# Mutating an antibody Fv against a DUF1566 domain-containing protein

Target, a DUF1566 domain-containing protein from Gammaproteobacteria: MFTNSPSKIALHSLGGSVNNGFTQEIGTSGPAGDFFWFTRENASRLCATYGNESLAGRTNWRLATKNELKLELFNTYGNMFNARGWPVRLSYWSSTSRGPGFLNASLKNGNEGASMGEEELYASCVSVP

Starting Fv: VH: QVQLLESGAELARPGASVKLSCKASGYTFPNDRAQWVRQRPGQGLEWIGAIRLDSGLTRYSQKFKGKATLTADTSSSTASMQLSSLASEDSAVYYCARWTYNGEYWGQGTSVTVSS VL: DIQMTQSPSSLSASLGGKVTITCKANQDVKKEVAWYQHKPGKGPRLLIYYANVLDSGISSRFSGSGSGRDYSFSISNLEPEDAATYYCLQYKKGRMTFGGGTKLEIK

Structure prediction before any mutation:
Amino acid sequence: MFTNSPSKIALHSLGGSVNNGFTQEIGTSGPAGDFFWFTRENASRLCATYGNESLAGRTNWRLATKNELKLELFNTYGNMFNARGWPVRLSYWSSTSRGPGFLNASLKNGNEGASMGEEELYASCVSVP
Amino acid sequence: QVQLLESGAELARPGASVKLSCKASGYTFPNDRAQWVRQRPGQGLEWIGAIRLDSGLTRYSQKFKGKATLTADTSSSTASMQLSSLASEDSAVYYCARWTYNGEYWGQGTSVTVSS
Amino acid sequence: DIQMTQSPSSLSASLGGKVTITCKANQDVKKEVAWYQHKPGKGPRLLIYYANVLDSGISSRFSGSGSGRDYSFSISNLEPEDAATYYCLQYKKGRMTFGGGTKLEIK
């Protein structure tokens, strides 16, 4: 089970989590609304918060790996805004390290990259039974 | 094979500016991050900064803010660094690197000499 | 910016031997430390990241360890091509800092 990057409304309803800011989606790369972006560290903290709050009855939430984002989401469904209404204006953090930084993936077009931990990206948490 | 094509050696006077370039070949150029590092004679490596090639977003070492300006041109697969207000302490070898999801690739260095 | 104090500044060792290089940060860098090899006329080469993870294609003769502020890097079974200058790099918070470097000579 995967989460998208939380909207301002959705994260507020969970009692909040550490985040770094938000970007506005306007209906072209995501549903209209404000969606939080994170540093890499705070993306991991979001997933820990979901586990501590037992989101969807699950306690084992973690940040998705690059292969989970690329293979299980993008290669399976394509553009995740079109497929599931996810915000995709920004790339998504992964837990996958590569050199002095972390890998990321676009859920808009499947492009992969590497980012320093303080860059502004979305987060996807995953829970595997 | 990935190669970084760096601009040639520069000779400049104090107070001038130079622009160094770093063009990637052997792969496509969208989600890379270009980095710049220098080595002054007899000194160690110094990190200057990085730029995301898709967005133009930059991050600089505090020491090089105002000294270095990083830009990128996606259409030519080129990252560039302008060094301004050159002084003798800016004489160094400057390396570019591309940090990609497949690995990290380095140029062989571009010499900048600042003399009156 | 975070300071990295690397020691020793130079080192001489015999073929087949082992050397250890240390770096100390002035604050906790949470294992976001890399080790680079640099030879004259070539660009730097990444060996190790996240304190102890070998980069792809790097010999297991290279190793790293450490946490908090204190980090170590070792080369075992020294070979002639290991003659180089070695640098630690902290990359916490996206503003990187190299250590002062260690020049390794092989006798």

All structures and outcomes here were predicted by a model, and none was tested experimentally.

## L:Y91H

The first mutant put histidine in place of L:Tyr91, which rested against target Pro100 (H: and L: mark the binder's heavy and light chains, target residues have no prefix, and each chain is numbered sequentially). The result was a looser predicted binder than the starting design, which was kept. The mutant could not be placed reliably on the target, so its contacts offered no explanation.

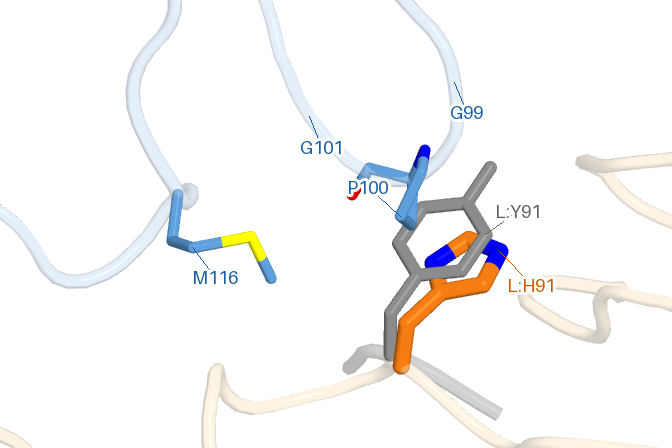
L:Y91H with the old side chain in gray, the new one in orange, and target Gly99, Pro100, Gly101 and Met116 in blue. The close-ups each come from a single predicted structure, whose polar contacts are dashed; the discussion ignores those that don't recur across predictions.

## L:G94T

L:Gly94 in CDR-L3 only grazed Met116 and Glu118. The prediction placed L:G94T above the starting design, and it was carried forward. Threonine lay against Met116 and hydrogen-bonded to Glu118 through its side chain and backbone, probably anchoring the loop better. L:Lys93 also took over the Glu118 salt bridge from H:Arg59.

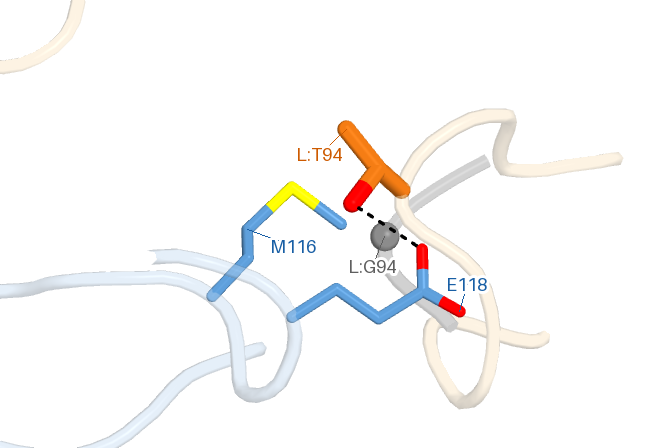
L:G94T beside target Met116 and Glu118.

## H:W99L

H:Trp99 in CDR-H3 covered Pro100 and Gly101. With leucine there, the binder's hold was expected to stay about the same, and tryptophan was retained. Leucine touched Pro100 and Ala114, suggesting that a smaller hydrophobic side chain could stand in for the indole.

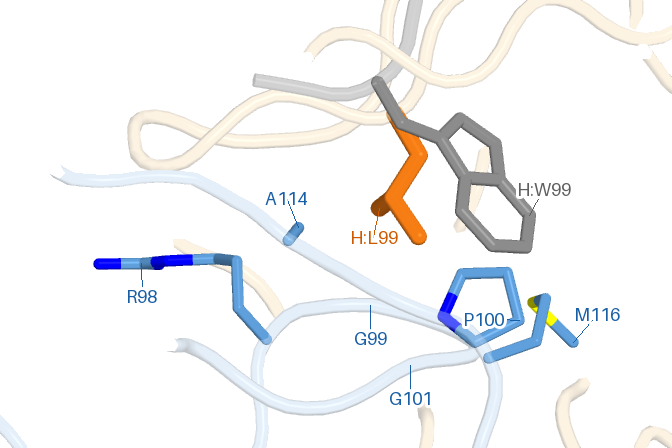
H:W99L near target Pro100, Gly101, Ala114 and Met116.

## H:W99E

The same tryptophan over Pro100 and Gly101 was changed to glutamate. This gave a weaker predicted binder than the best design so far and was dropped. Glutamate touched only Pro100, and H:Tyr101 lost its backbone hydrogen bond to Arg98. A carboxylate was probably costly to bury against this largely nonpolar patch.

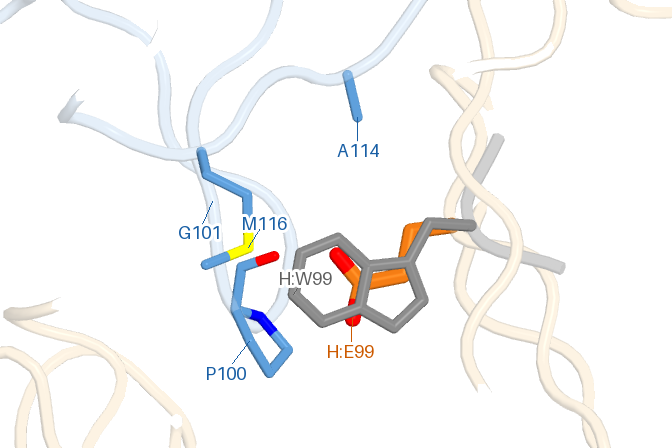
H:W99E with target Pro100, Gly101, Ala114 and Met116.

## H:L57K and H:W99Y

H:Leu57 in CDR-H2, which had no lasting target contact, became lysine, while H:Trp99 on Pro100 and Gly101 became tyrosine. Modelling ranked the pair above the best design so far, and both were kept.

H:Lys57 formed a salt bridge with Glu120. H:Tyr99 nestled against the Arg98 to Gly101 loop, Ala114 and Ser115, and hydrogen-bonded to the backbone of Arg98, Gly101 and Phe102. Either the charge pairing or the hydroxyl-bearing ring could have helped, since neither was added alone.

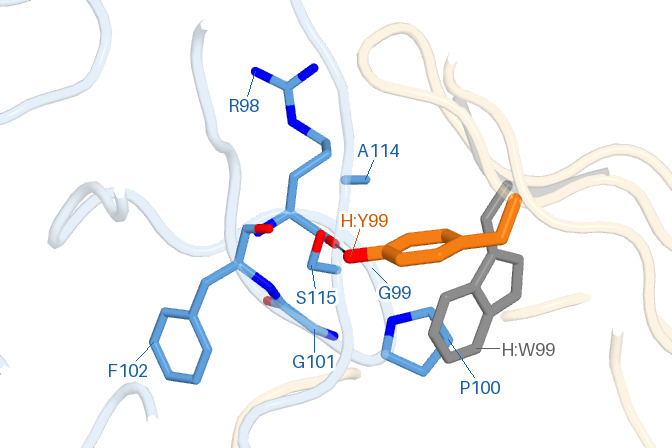
H:W99Y among target Arg98 to Phe102, Ala114 and Ser115.

## H:T100N

H:Thr100 only brushed Arg98 and Ala114. With asparagine in its place, the hold on the target was predicted to tighten, and the mutation stayed. Asparagine itself hardly reached Ala114, but neighbouring H:Tyr101 gained contact with Leu103 and a hydrogen bond to Lys66. L:Lys30 also no longer sat near the like-charged Arg45. The benefit was probably indirect, perhaps through the shape of CDR-H3.

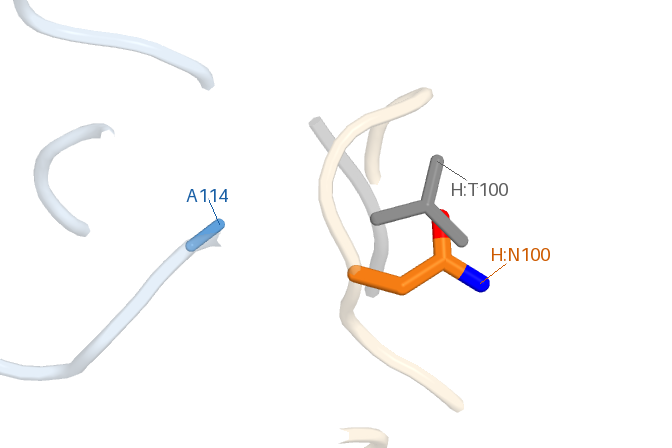
H:T100N next to target Ala114.

## H:R33F, H:N102D and H:E104I

Before these mutations, H:Arg33 lay on Met116 and paired with Glu119, H:Asn102 skimmed Arg98, and H:Glu104 touched Pro100. The triple mutant was a looser computed binder than the best design so far and was discarded.

H:Phe33 contacted Ala114 through Met116, H:Asp102 formed a salt bridge with Arg98, and H:Ile104 still met Pro100. Losing the Glu119 salt bridge and the hydrogen bonds to Phe102 and Lys66 may have outweighed the gains, though no single mutation could be blamed.

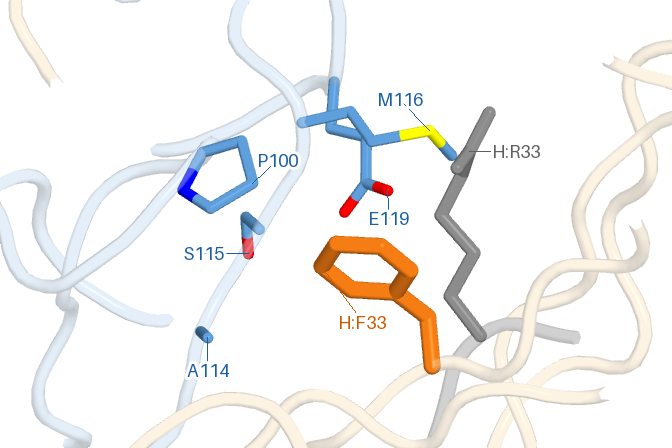
H:R33F with target Ala114, Ser115, Met116 and Glu119.

## H:Y99T

Threonine replaced H:Tyr99, which bonded to the target backbone and spanned Gly99 to Gly101 and Ala114 to Met116. The prediction put this mutant far below the best design so far. Threonine made only faint contact with Ala114, and H:Tyr101 lost its hydrogen bonds to Lys66 and Glu112. A hydroxyl apparently did little without the ring's bulk and reach.

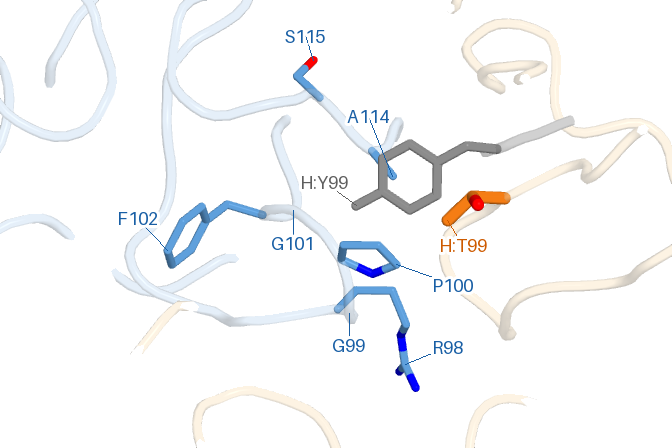
H:Y99T facing target Arg98 to Phe102, Ala114 and Ser115.

## H:N100Q

H:Asn100, in marginal contact with Ala114, was lengthened by one methylene to glutamine. With this change, the modelled hold loosened sharply, so asparagine stayed. Glutamine found no stable contact, while H:Tyr99 lost its hydrogen bond to Phe102 and H:Tyr101 its bond to Lys66. As with H:T100N, this position seemed to act by positioning the flanking tyrosines.

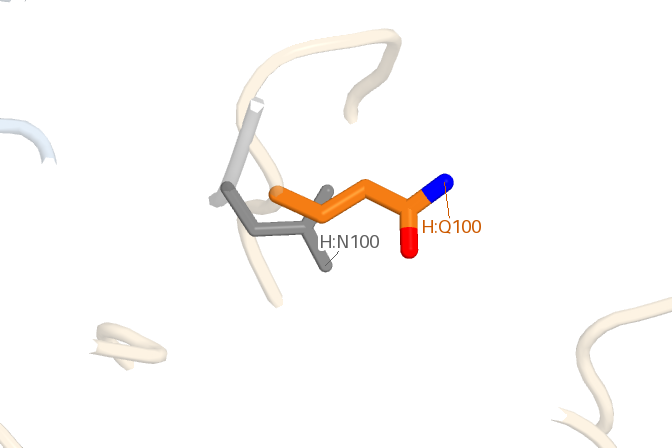
H:N100Q, with the old binder laid onto the new pose and no target residue close enough to draw.

## H:Y99V and L:K30R

Valine replaced H:Tyr99, with its backbone bonds around Pro100, and arginine replaced L:Lys30, which scarcely reached Glu41. The resulting binder was predicted to be much weaker than the best design so far. L:Arg30 made a salt bridge with Glu41, but H:Val99 merely grazed Ala114. The resemblance to H:Y99T suggested the missing tyrosine as the cause, although this pair did not isolate it.

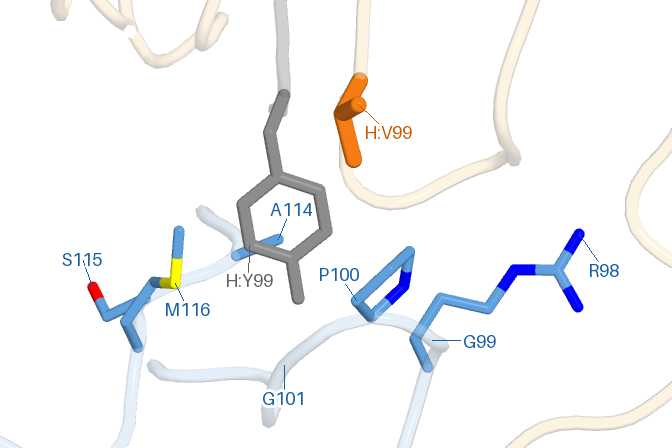
H:Y99V with target Arg98 to Gly101 and Ala114 to Met116.

## H:Y101L and L:Y91H

This mutant replaced two tyrosines. H:Tyr101 had hydrogen-bonded to Lys66 and Glu112 and touched Leu103 and Gly113, while L:Tyr91 had covered Pro100 and Gly101. The calculation placed the pair below the best design so far, and neither was kept.

H:Leu101 retained Leu103, Glu112 and the backbone bond to Arg98, but had no hydroxyl for side-chain hydrogen bonds. L:His91 contacted Met116 instead of the proline. Both may have contributed, and L:Y91H alone had already fared worse in the starting design.

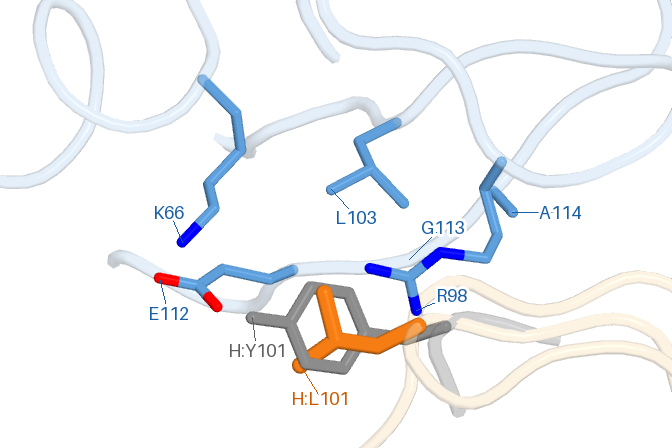
H:Y101L among target Lys66, Arg98, Leu103, Glu112 and Gly113.

## H:R33P and L:Y49N

Proline replaced H:Arg33, the partner of Met116 and Glu119, and asparagine replaced framework residue L:Tyr49, which lay along Ser97 to Gly99. With both present, the grip was expected to loosen greatly, and they were rejected. No dependable bound structure emerged, so lost charge pairing, lost aromatic packing and backbone strain from proline remained only possible causes.

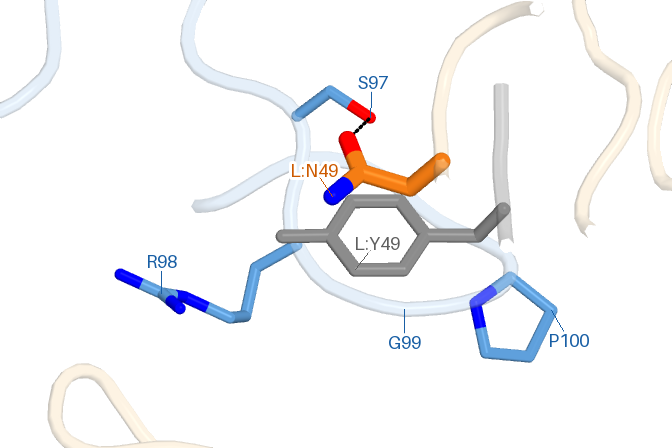
L:Y49N beside target Ser97, Arg98, Gly99 and Pro100.

## H:Y99D

H:Tyr99, seated between the Pro100 loop and Ala114 to Met116, became aspartate. This produced a far looser predicted binder than the best design so far. Aspartate formed a salt bridge with Arg98, but the tyrosine's packing and backbone bonds vanished, and H:Tyr101 lost its bonds to Lys66 and Arg98. The charge pair apparently could not make up for leaving this site unfilled.

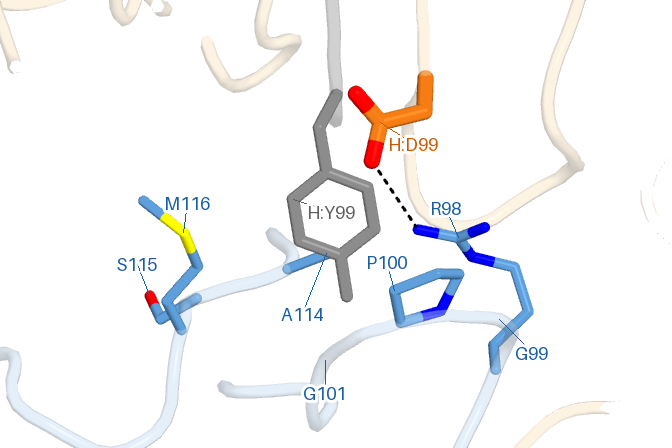
H:Y99D near target Arg98 to Gly101 and Ala114 to Met116.

## H:T28I, L:K93N and L:T94G

H:Thr28 had no persistent target contact, whereas L:Lys93 and L:Thr94 held Glu118 by a salt bridge and hydrogen bonds, respectively. Changing them to isoleucine, asparagine and the original glycine placed the mutant above the best design so far in the predictions, and all three were kept.

H:Ile28 stayed off the target, L:Asn93 hydrogen-bonded to Glu41, and L:Gly94 only skimmed Met116 to Glu118. H:Arg59 now lay against Glu118 and H:Gln35 against Met116, while H:Tyr101 let go of Lys66. The heavy chain may have compensated for the lost CDR-L3 contacts, but these trades did not clearly explain the gain or single out a mutation.

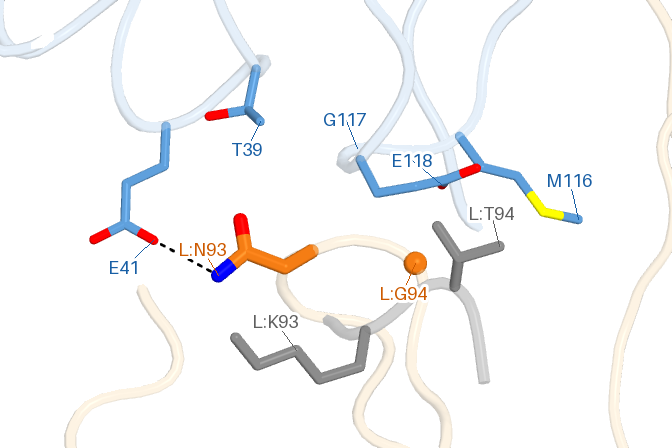
L:K93N and L:T94G with target Thr39, Glu41 and Met116 to Glu118.

## The design with H:T28I, H:L57K, H:W99Y, H:T100N and L:K93N

This combination was the best overall, with a confidently modelled interface and far better predicted binding than the start.

Final Fv: VH: QVQLLESGAELARPGASVKLSCKASGYIFPNDRAQWVRQRPGQGLEWIGAIRLDSGKTRYSQKFKGKATLTADTSSSTASMQLSSLASEDSAVYYCARYNYNGEYWGQGTSVTVSS VL: DIQMTQSPSSLSASLGGKVTITCKANQDVKKEVAWYQHKPGKGPRLLIYYANVLDSGISSRFSGSGSGRDYSFSISNLEPEDAATYYCLQYKNGRMTFGGGTKLEIK

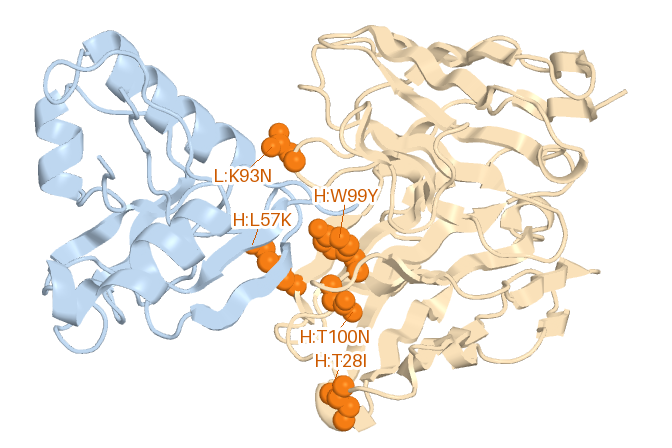
The whole final complex, with the target in pale blue, the binder in pale orange and side chains that differ from the start as orange spheres.

## What the predictions favored

The predictions favored aromatic side chains around the target's Ser97 to Phe102 stretch. The centrepiece was H:Tyr99, which combined broad packing with hydrogen bonds to the target backbone, supported by L:Tyr49, L:Tyr50 and L:Tyr91. H:Tyr101 extended the interface to Leu103 and Glu112. Between the heavy-chain tyrosines, H:Asn100 was preferred over threonine and strongly over glutamine, despite making almost no contact itself.

The target's acidic loop was matched by positive side chains, with H:Arg59 at Glu118, H:Arg33 and H:Arg52 at Glu119, and H:Lys57 at Glu120. Nearby Met116 was cradled by H:Arg33, H:Gln35 and L:Met96. Positions L:93 and L:94 allowed more than one solution.

The predictions argued against short or acidic residues at H:99, glutamine at H:100 and histidine at L:91. Replacing H:Arg33, H:Tyr101 or L:Tyr49 also looked risky, though that evidence came only from combined mutations. New salt bridges did not rescue the mutants that gave up H:Tyr99.